Engineer: The target is a plasmid stabilization protein from Acidobacteriota, possibly just one domain of it. Its site spans helix, strand and loop, and the design is a 64-residue minibinder.

Target: MRIRFLSLANREVDDAVQWYEAREEGLSREFLDELDRVVRLVRRYPFAGMQIEPDVRRFLFTRFPYSLIYGIDEETIVVIAVASQHREPTYWSDRI

Starting binder: MEEELDDVPFIIKNAKSIAKSIIAYEGSDPKKLKSAKKSLRENLKQLRKAIDAFEEALEDFENQ

The two are predicted to dock like this:
């Protein structure tokens, strides 16, 4: 399946990278590696995430307190948010 | 082969999270409960596919 990030989801990736880079050298690379793995996994197994709204699913990271919030539009995975678990659970709802 | 095995822990973590949601919604939110149960069934089908892919990688390795 194809993958597409909303602009706000891309900003969240950039913000997370900056956050982890400030914490420890190399940690932002580990975050990006896990994000890449989660994206590949969701492209291969799109229904493994929990349905949280009619057209929205959530897939948890394993090492980082983040979730991929995504929808399926025909042959495209649309990444709505790269959500920190420390934020309000539905803060992304105005993006859909 | 290693990629196929790495997929399984991620899918299982998500299965566990969905199961916790089912427990949390039981008796309090019937629409969310129904949706969470469906999500777990879908997740388990995806887990089965990931396990099958791992077995196929082993078979391919054995047939080299």
């Amino acid at each position: 399946m194809r993958i597409r990030f909303l602009s706000l989801a891309n900003r969240e990736v950039d913000d997370a990278v900056q956050w982890y880079e400030a914490r420890e050298e190399g940690l932002s690379r580990e975050f990006l590696d896990e994000l890449d793995r989660v994206v590949r996994l969701v492209r291969r197994y799109p229904f493994a995430g929990m349905q949280i709204e009619p057209d929205v699913r959530r897939f948890l990271f394993t090492r980082f307190p983040y979730s991929l919030i995504y929808g399926i539009d025909e042959e495209t995975i649309v990444v709505i948010a790269v959500a920190s678990q420390h934020r309000e659970p539905t803060y992304w709802s105005d993006r859909i | 082969m290693e990629e196929e095995l790495d997929d399984v822990p991620f899918i299982i973590k998500n299965a566990k999270s969905i199961a916790k949601s089912i427990i949390a919604y039981e008796g309090s939110d019937p629409k969310k409960l129904k949706s969470a149960k469906k999500s777990l069934r879908e997740n388990l089908k995806q887990l089965r596919k990931a396990i099958d892919a791992f077995e196929e990688a082993l078979e391919d390795f054995e047939n080299q």

How do they meet?

Analyst: Every structure and binding effect here is a computer prediction, not a measurement. The binder's first helix lies across target Leu41, Phe59 and Thr62 and reaches Met50. Its second helix meets the target's Tyr45 loop and the strand residues Met50, Gln51 and Arg57.

Engineer: What does the first trial, I11Y+K13A+K49M, do?

Analyst: Predicted binding is greatly reduced. Binder Ile11 sits against target Leu41, Tyr45 and Ala48, whereas tyrosine keeps only Leu41, perhaps because its ring fits poorly. Binder Ala13 loses the lysine's hydrogen bonds to the target backbone at Phe61 and Thr62, and binder Met49 leaves target Tyr45. Any of these losses could matter.

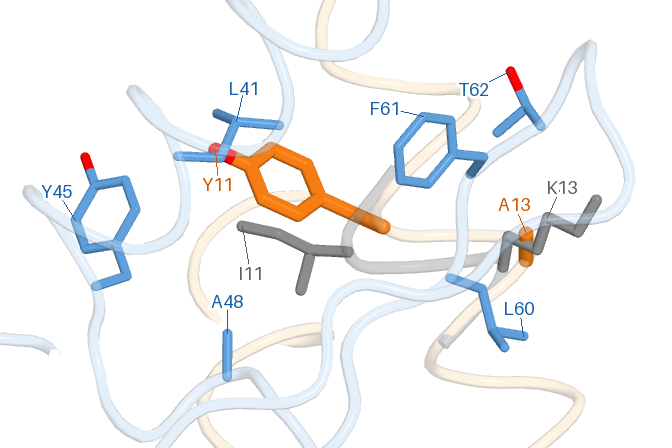
I11Y+K13A near target Leu41, Tyr45 and Thr62, with old side chains gray, new ones orange and target residues blue. Dashes in these pictures mark polar contacts in a single prediction; a bond that most other predictions lack is treated as absent in the text.

Engineer: And D6N+Q46R?

Analyst: It is predicted to bind much worse. Binder Gln46 lies along target Tyr45, Phe47 and Ala48, but the longer, charged arginine keeps only Tyr45. Binder Asn6 moves closer to target Arg37, while the neighboring Asp7 loses its salt bridge to target Arg44.

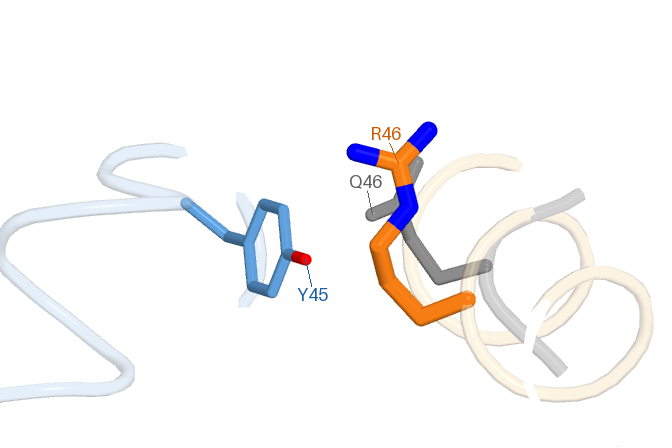
Q46R beside target Tyr45, with the old binder laid onto the new pose.

Engineer: What about D7W+K49L?

Analyst: Predicted binding is sharply reduced. Binder Trp7 spreads over target Arg40, Leu41, Arg44 and Tyr45 but cannot replace the aspartate's salt bridge to Arg44, and binder Leu49 only grazes target Tyr45. Charge pairing may be worth more here than extra covered surface.

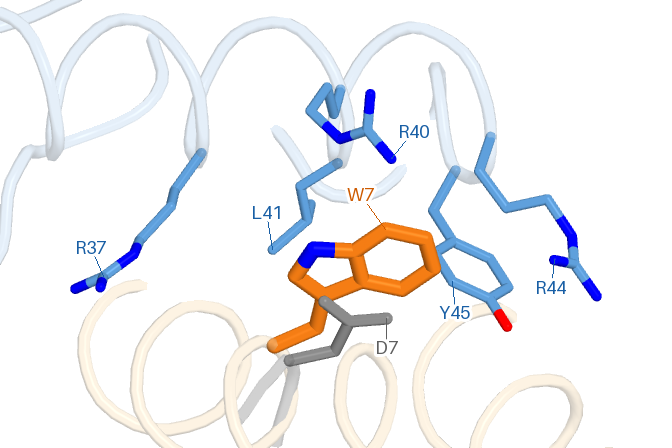
D7W among target Arg40, Leu41, Arg44 and Tyr45.

Engineer: How does F10Y+K13Y fare?

Analyst: Predicted binding is improved, and this becomes the current lead. Binder Tyr10 keeps a ring against target Val38, Leu41 and Phe59, and its hydroxyl adds hydrogen bonds to target Glu34 and Thr62. That suits a hydrophobic patch with a polar rim. Binder Tyr13 gives up the lysine's hydrogen bonds and rests on target Leu60 and Thr62. Neither edit can take the credit alone.

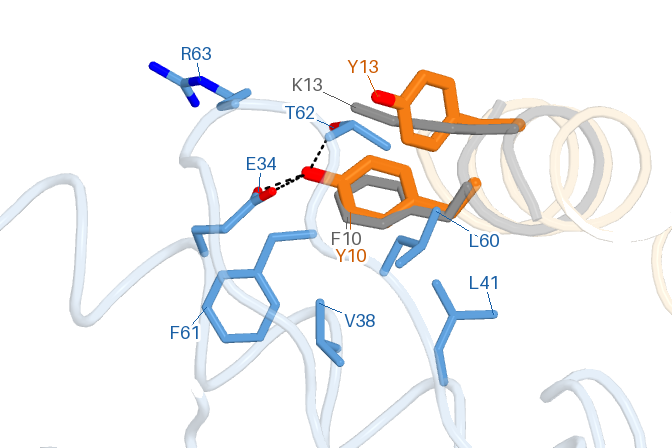
F10Y+K13Y with target Glu34, Val38, Leu41, Leu60 and Thr62.

Engineer: On that background, what does D7E+Q46S do?

Analyst: Predicted binding is essentially unchanged, so neither edit is kept. Binder Glu7 preserves the salt bridge to target Arg44 and adds a hydrogen bond to Tyr45, while the smaller binder Ser46 loses target Phe47. A gain and a loss may cancel, or both may be minor.

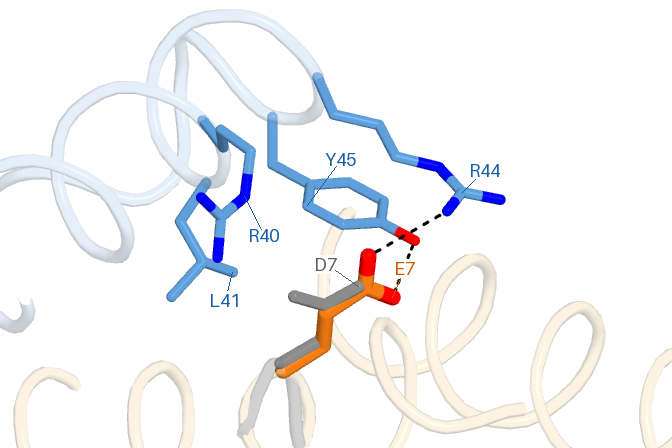
D7E near target Leu41, Arg44 and Tyr45.

Engineer: And S21A+S28V?

Analyst: It leaves predicted binding about the same, and the current lead stays. Binder position 21 touches target Met50 as either serine or alanine, so the hydroxyl seems dispensable. Position 28, in the binder's loop, makes no lasting contact either way.

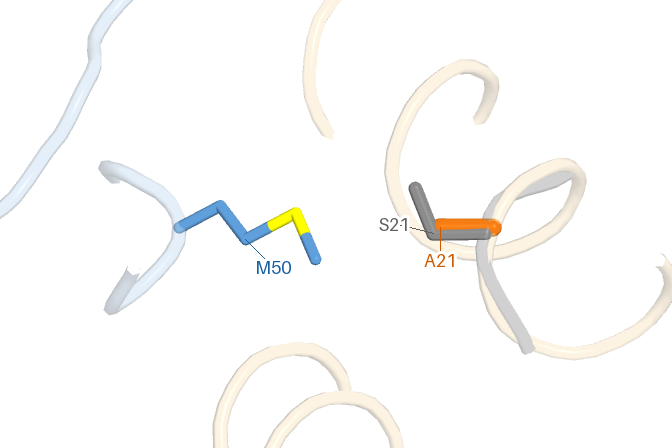
S21A beside target Met50.

Engineer: What happens with A36K+A50D?

Analyst: Predicted binding is greatly reduced, and the variant cannot be placed reliably on the target. In the current lead, binder Ala36 skims target Met50 and binder Ala50 rests on target Tyr45. Charges beside these largely nonpolar side chains could be costly, but that is inferred from the old contacts alone.

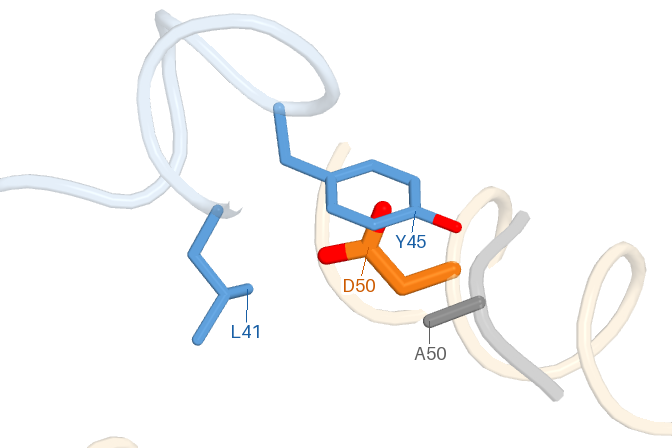
A50D near target Leu41 and Tyr45, with the variant laid onto the earlier design's pose.

Engineer: How about I18L+S39T+E42D?

Analyst: That variant is predicted to bind far worse, conservative though the edits are. Binder Leu18 still meets target Met50, and binder Asp42 still pairs with target Arg57. However, binder Thr39 loses the serine's hydrogen bond to the backbone of target Gln51, and binder Lys38 ends up near the like-charged target Arg57. Exact length and branching may matter along these strands.

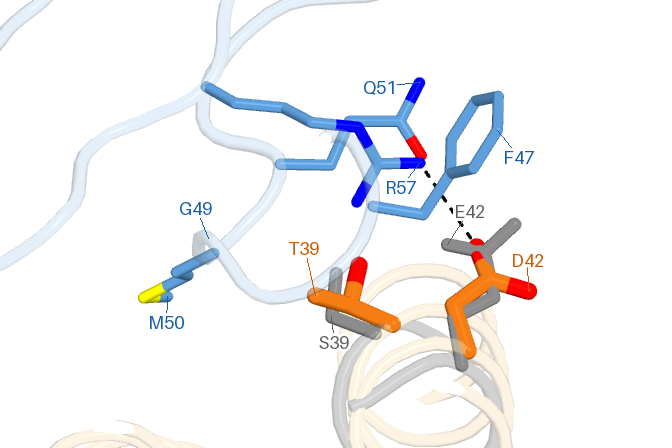
S39T+E42D with target Met50, Gln51 and Arg57.

Engineer: What does S17Y+E42F+Q46F give?

Analyst: A large reduction in predicted binding. Binder Tyr17 reaches further than serine, touching target Met50 and Leu60 and hydrogen bonding to Arg58. But binder Phe42 trades the salt bridge to target Arg57 for contact with Phe47, and binder Phe46 keeps only target Tyr45. Binder Tyr10 also loses its hydrogen bond to target Thr62. The new rings apparently fail to repay these losses.

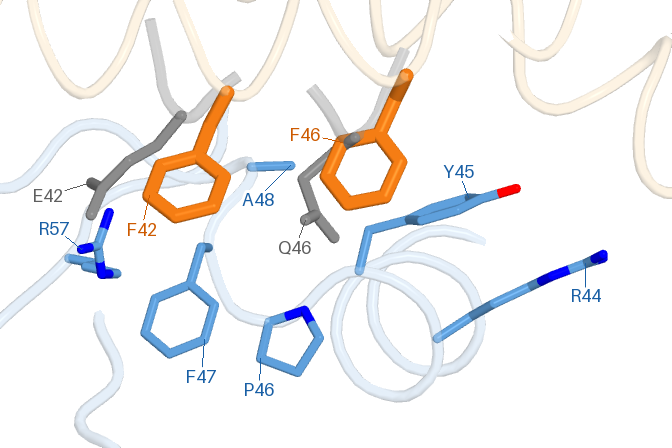
E42F+Q46F near target Tyr45, Phe47, Ala48 and Arg57.

Engineer: And E4D+N14S?

Analyst: Predicted binding is strongly reduced. Binder Asn14 hydrogen bonds to the backbone of target Leu60, while the shorter serine bonds to the backbone of target Ala48 instead. Binder Asp4 gains a salt bridge to target Arg44 as binder Glu3 loses one. That looks like an even exchange, making the lost strand bond the likelier cause.

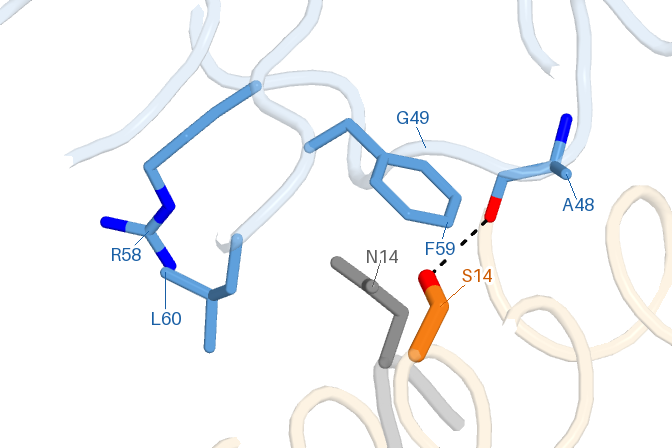
N14S among target Ala48, Phe59 and Leu60.

Engineer: What about D6E+Y13K+N14E?

Analyst: It is predicted to bind worse. Binder Glu14 keeps the backbone bond to target Leu60 and adds one to Met50, plus a salt bridge to Arg58. Against that, binder Glu6 loses the salt bridge Asp6 makes to target Arg37, binder Lys13 gives up target Leu60, and binder Tyr10 loses its hydrogen bond to target Thr62. These mixed changes do not identify a cause.

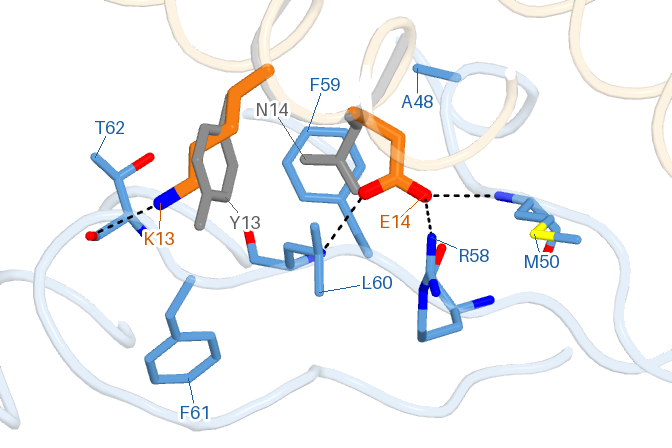
Y13K+N14E with target Met50, Arg58, Leu60 and Thr62.

Engineer: How does E3S+I18F+Y25F do?

Analyst: Predicted binding is much reduced. Binder Ser3 cannot keep the glutamate's salt bridge to target Arg44. Binder Phe18 covers target Gly49 as well as Met50, but binder positions 21 and 25 lose touch with that methionine, and binder Ile11 and Asn43 lose packing against target Ala48. The larger ring may wedge the surfaces apart.

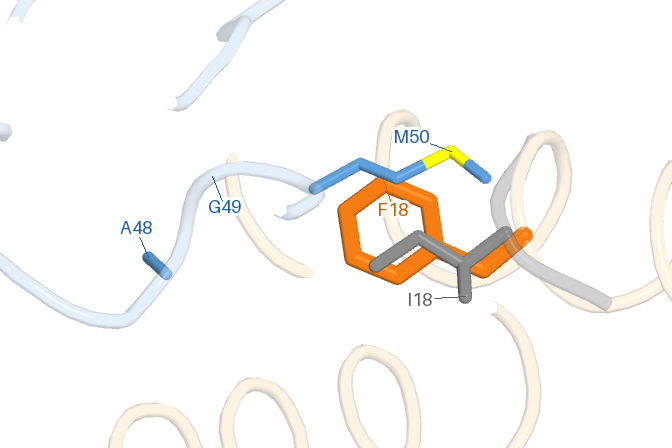
I18F beside target Ala48, Gly49 and Met50.

Engineer: And E3M+D7S+A36E?

Analyst: This one is predicted to bind far worse. Binder positions 3 and 7 both lose their salt bridges to target Arg44, and the small serine hardly reaches target Leu41 and Tyr45. Binder Met3 lies along the target helix, binder Glu36 meets target Met50, and binder Glu4 picks up target Arg44, seemingly without making up for the missing acids.

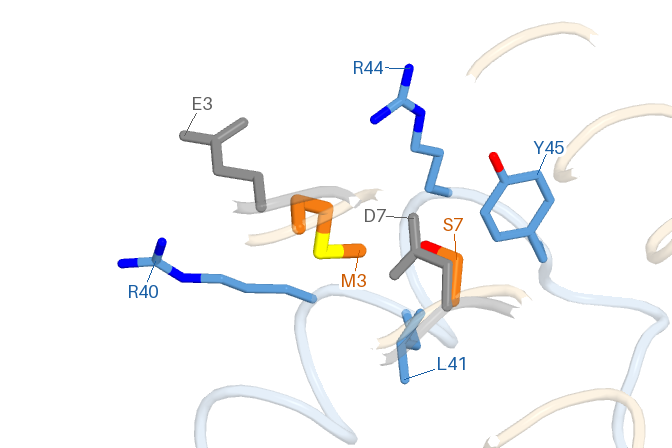
E3M+D7S near target Arg40, Leu41, Arg44 and Tyr45.

Engineer: What comes of D6V+N14M?

Analyst: Predicted binding is severely reduced, with no dependable model of the complex. Valine cannot form binder Asp6's salt bridge to target Arg37, and methionine lacks the amide with which binder Asn14 bonds to target Leu60. Losing those polar links is a plausible explanation.

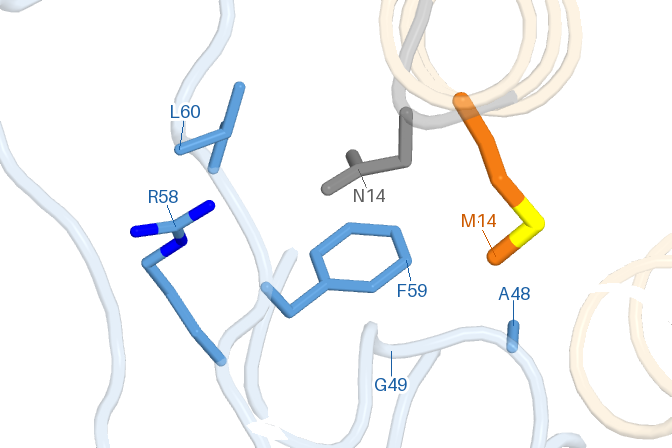
N14M near target Phe59 and Leu60, with the variant laid onto the earlier design's pose.

Engineer: And Q46V+A50M?

Analyst: Predicted binding is reduced. Binder Val46 keeps target Tyr45 and Ala48 but loses Phe47. The binder's new methionine touches target Tyr45 as the alanine does, yet binder Asp7 leaves that ring, and both it and binder Glu3 lose their salt bridges to target Arg44. Added bulk may be displacing the first helix.

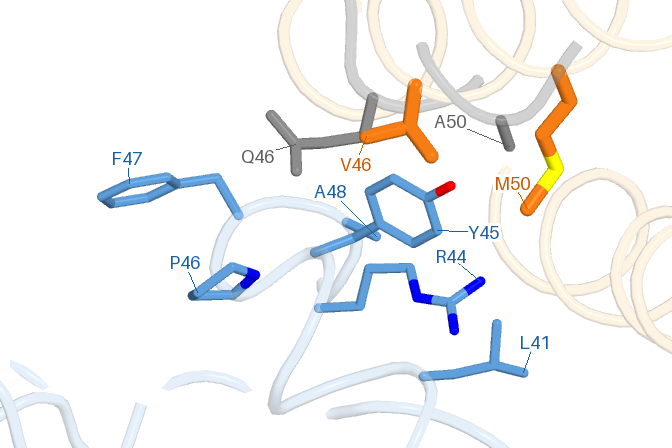
Q46V+A50M with target Arg44, Tyr45, Phe47 and Ala48.

Engineer: What does Y10K+N14E do?

Analyst: It is predicted to bind much worse, and its placement is too uncertain to read contacts from. Lysine replaces the binder ring covering target Val38, Leu41 and Phe59 with a flexible, charged chain. N14E also appears in an earlier, milder loss, which points toward Y10K without isolating it.

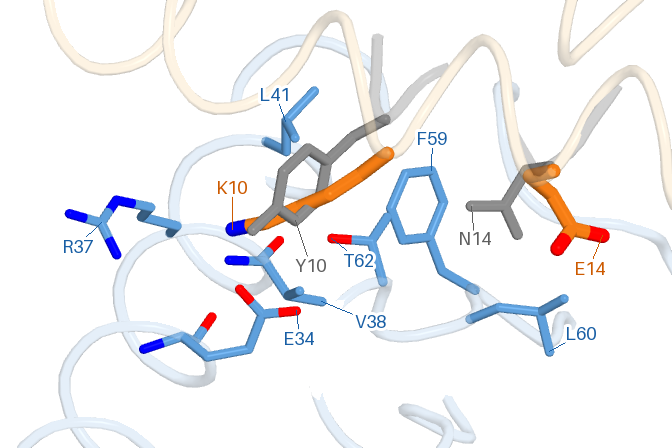
Y10K+N14E near target Val38, Leu41, Phe59 and Leu60, with the variant laid onto the earlier design's pose.

Engineer: How about P9L+S21A+K37E?

Analyst: It is predicted to bind better, and all three edits pass into the current lead. The contacts do not explain it: binder positions 9 and 37 stay off the target, binder Ala21 still touches target Met50, and binder Asp6 even loses its salt bridge to target Arg37. Replacing proline may steady the first helix, and glutamate may suit an arginine-rich site from a distance. S21A shows no benefit in its earlier pairing.

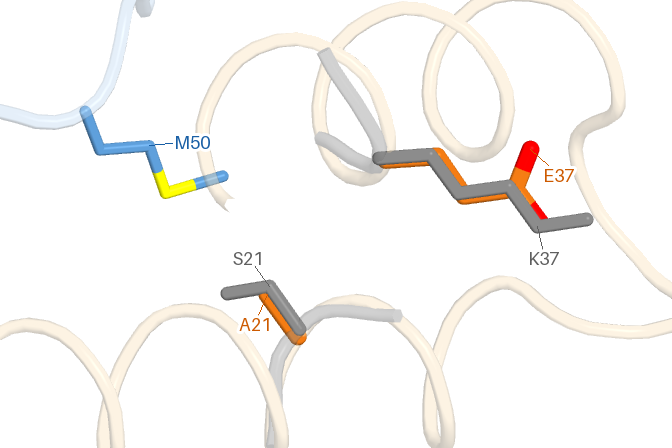
S21A+K37E with target Met50.

Engineer: From there, what does E3A+D6N+Y13F do?

Analyst: Predicted binding is about unchanged, so the edits are not carried forward. Binder Phe13 rests on target Leu60 and Thr62 just as tyrosine does, suggesting that the ring suffices. Binder Ala3 loses salt bridges to target Arg40 and Arg44, and binder Asn6 loses a faint contact with target Arg37. Those two acids seem dispensable while binder Asp7 remains.

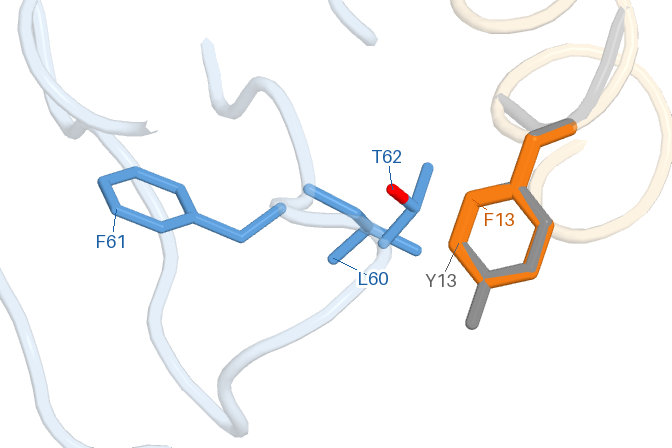
Y13F beside target Leu60, Phe61 and Thr62.

Engineer: And D6N+A50R?

Analyst: Predicted binding is greatly reduced. Binder Arg50 hydrogen bonds to target Tyr45 but, unlike alanine, brings a positive charge close to target Arg44, which loses its salt bridges to binder Glu3 and Asp7. Binder position 6 only brushes target Arg37 either way, and D6N is tolerated in the previous trial, so A50R is the likelier cause.

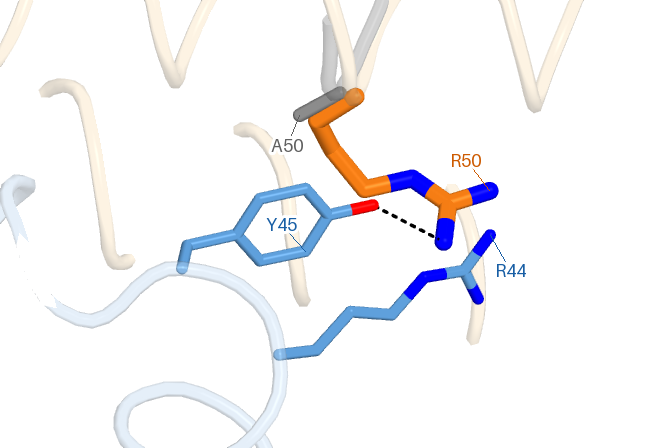
A50R beside target Arg44 and Tyr45.

Engineer: Which design is best overall?

Analyst: The one carrying P9L+F10Y+K13Y+S21A+K37E. It is predicted to bind far better than the start, and its interface is modelled with confidence.

Final binder: MEEELDDVLYIIYNAKSIAKAIIAYEGSDPKKLKSAEKSLRENLKQLRKAIDAFEEALEDFENQ

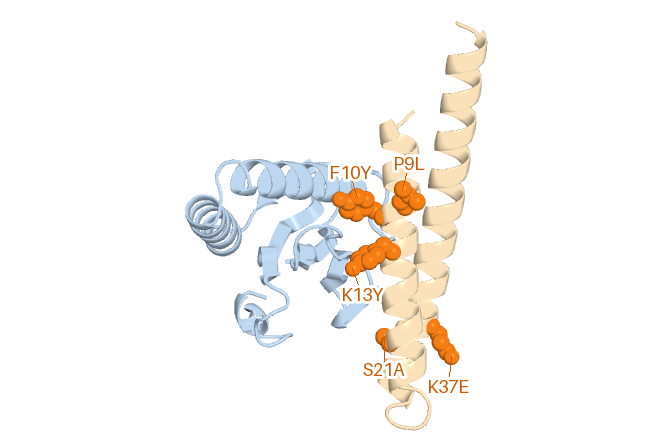
The final complex, with the target pale blue, the binder pale orange and side chains that differ from the start as orange spheres.

Engineer: What does this target want from a binder?

Analyst: Since the edits come in groups, each preference is an inference. On the binder's first helix, the predictions favor tyrosine at position 10, covering target Val38, Leu41 and Phe59 while bonding to Glu34 and Thr62. They also favor an aromatic ring at binder 13, asparagine at 14 for the backbone of target Leu60, and aspartate or glutamate at 7 for target Arg44. Binder Ile11 and Ile18 supply compact hydrophobic contacts, and a small residue suffices at 21.

On the second helix, they favor binder Ser39 for the backbone of target Gln51, binder Glu42 for target Arg57, and binder Gln46 and Ala50 along the target's Tyr45 loop, with serine apparently tolerated at 46. Away from the interface, a helix without proline and a more negative surface may help.

They disfavor removing the acid at binder 7 or 42, the ring at 10 or the strand hydrogen bond at 14. They also disfavor larger side chains at binder 11, 18 and 46, and bulk or charge at 50, especially a positive charge beside target Arg44.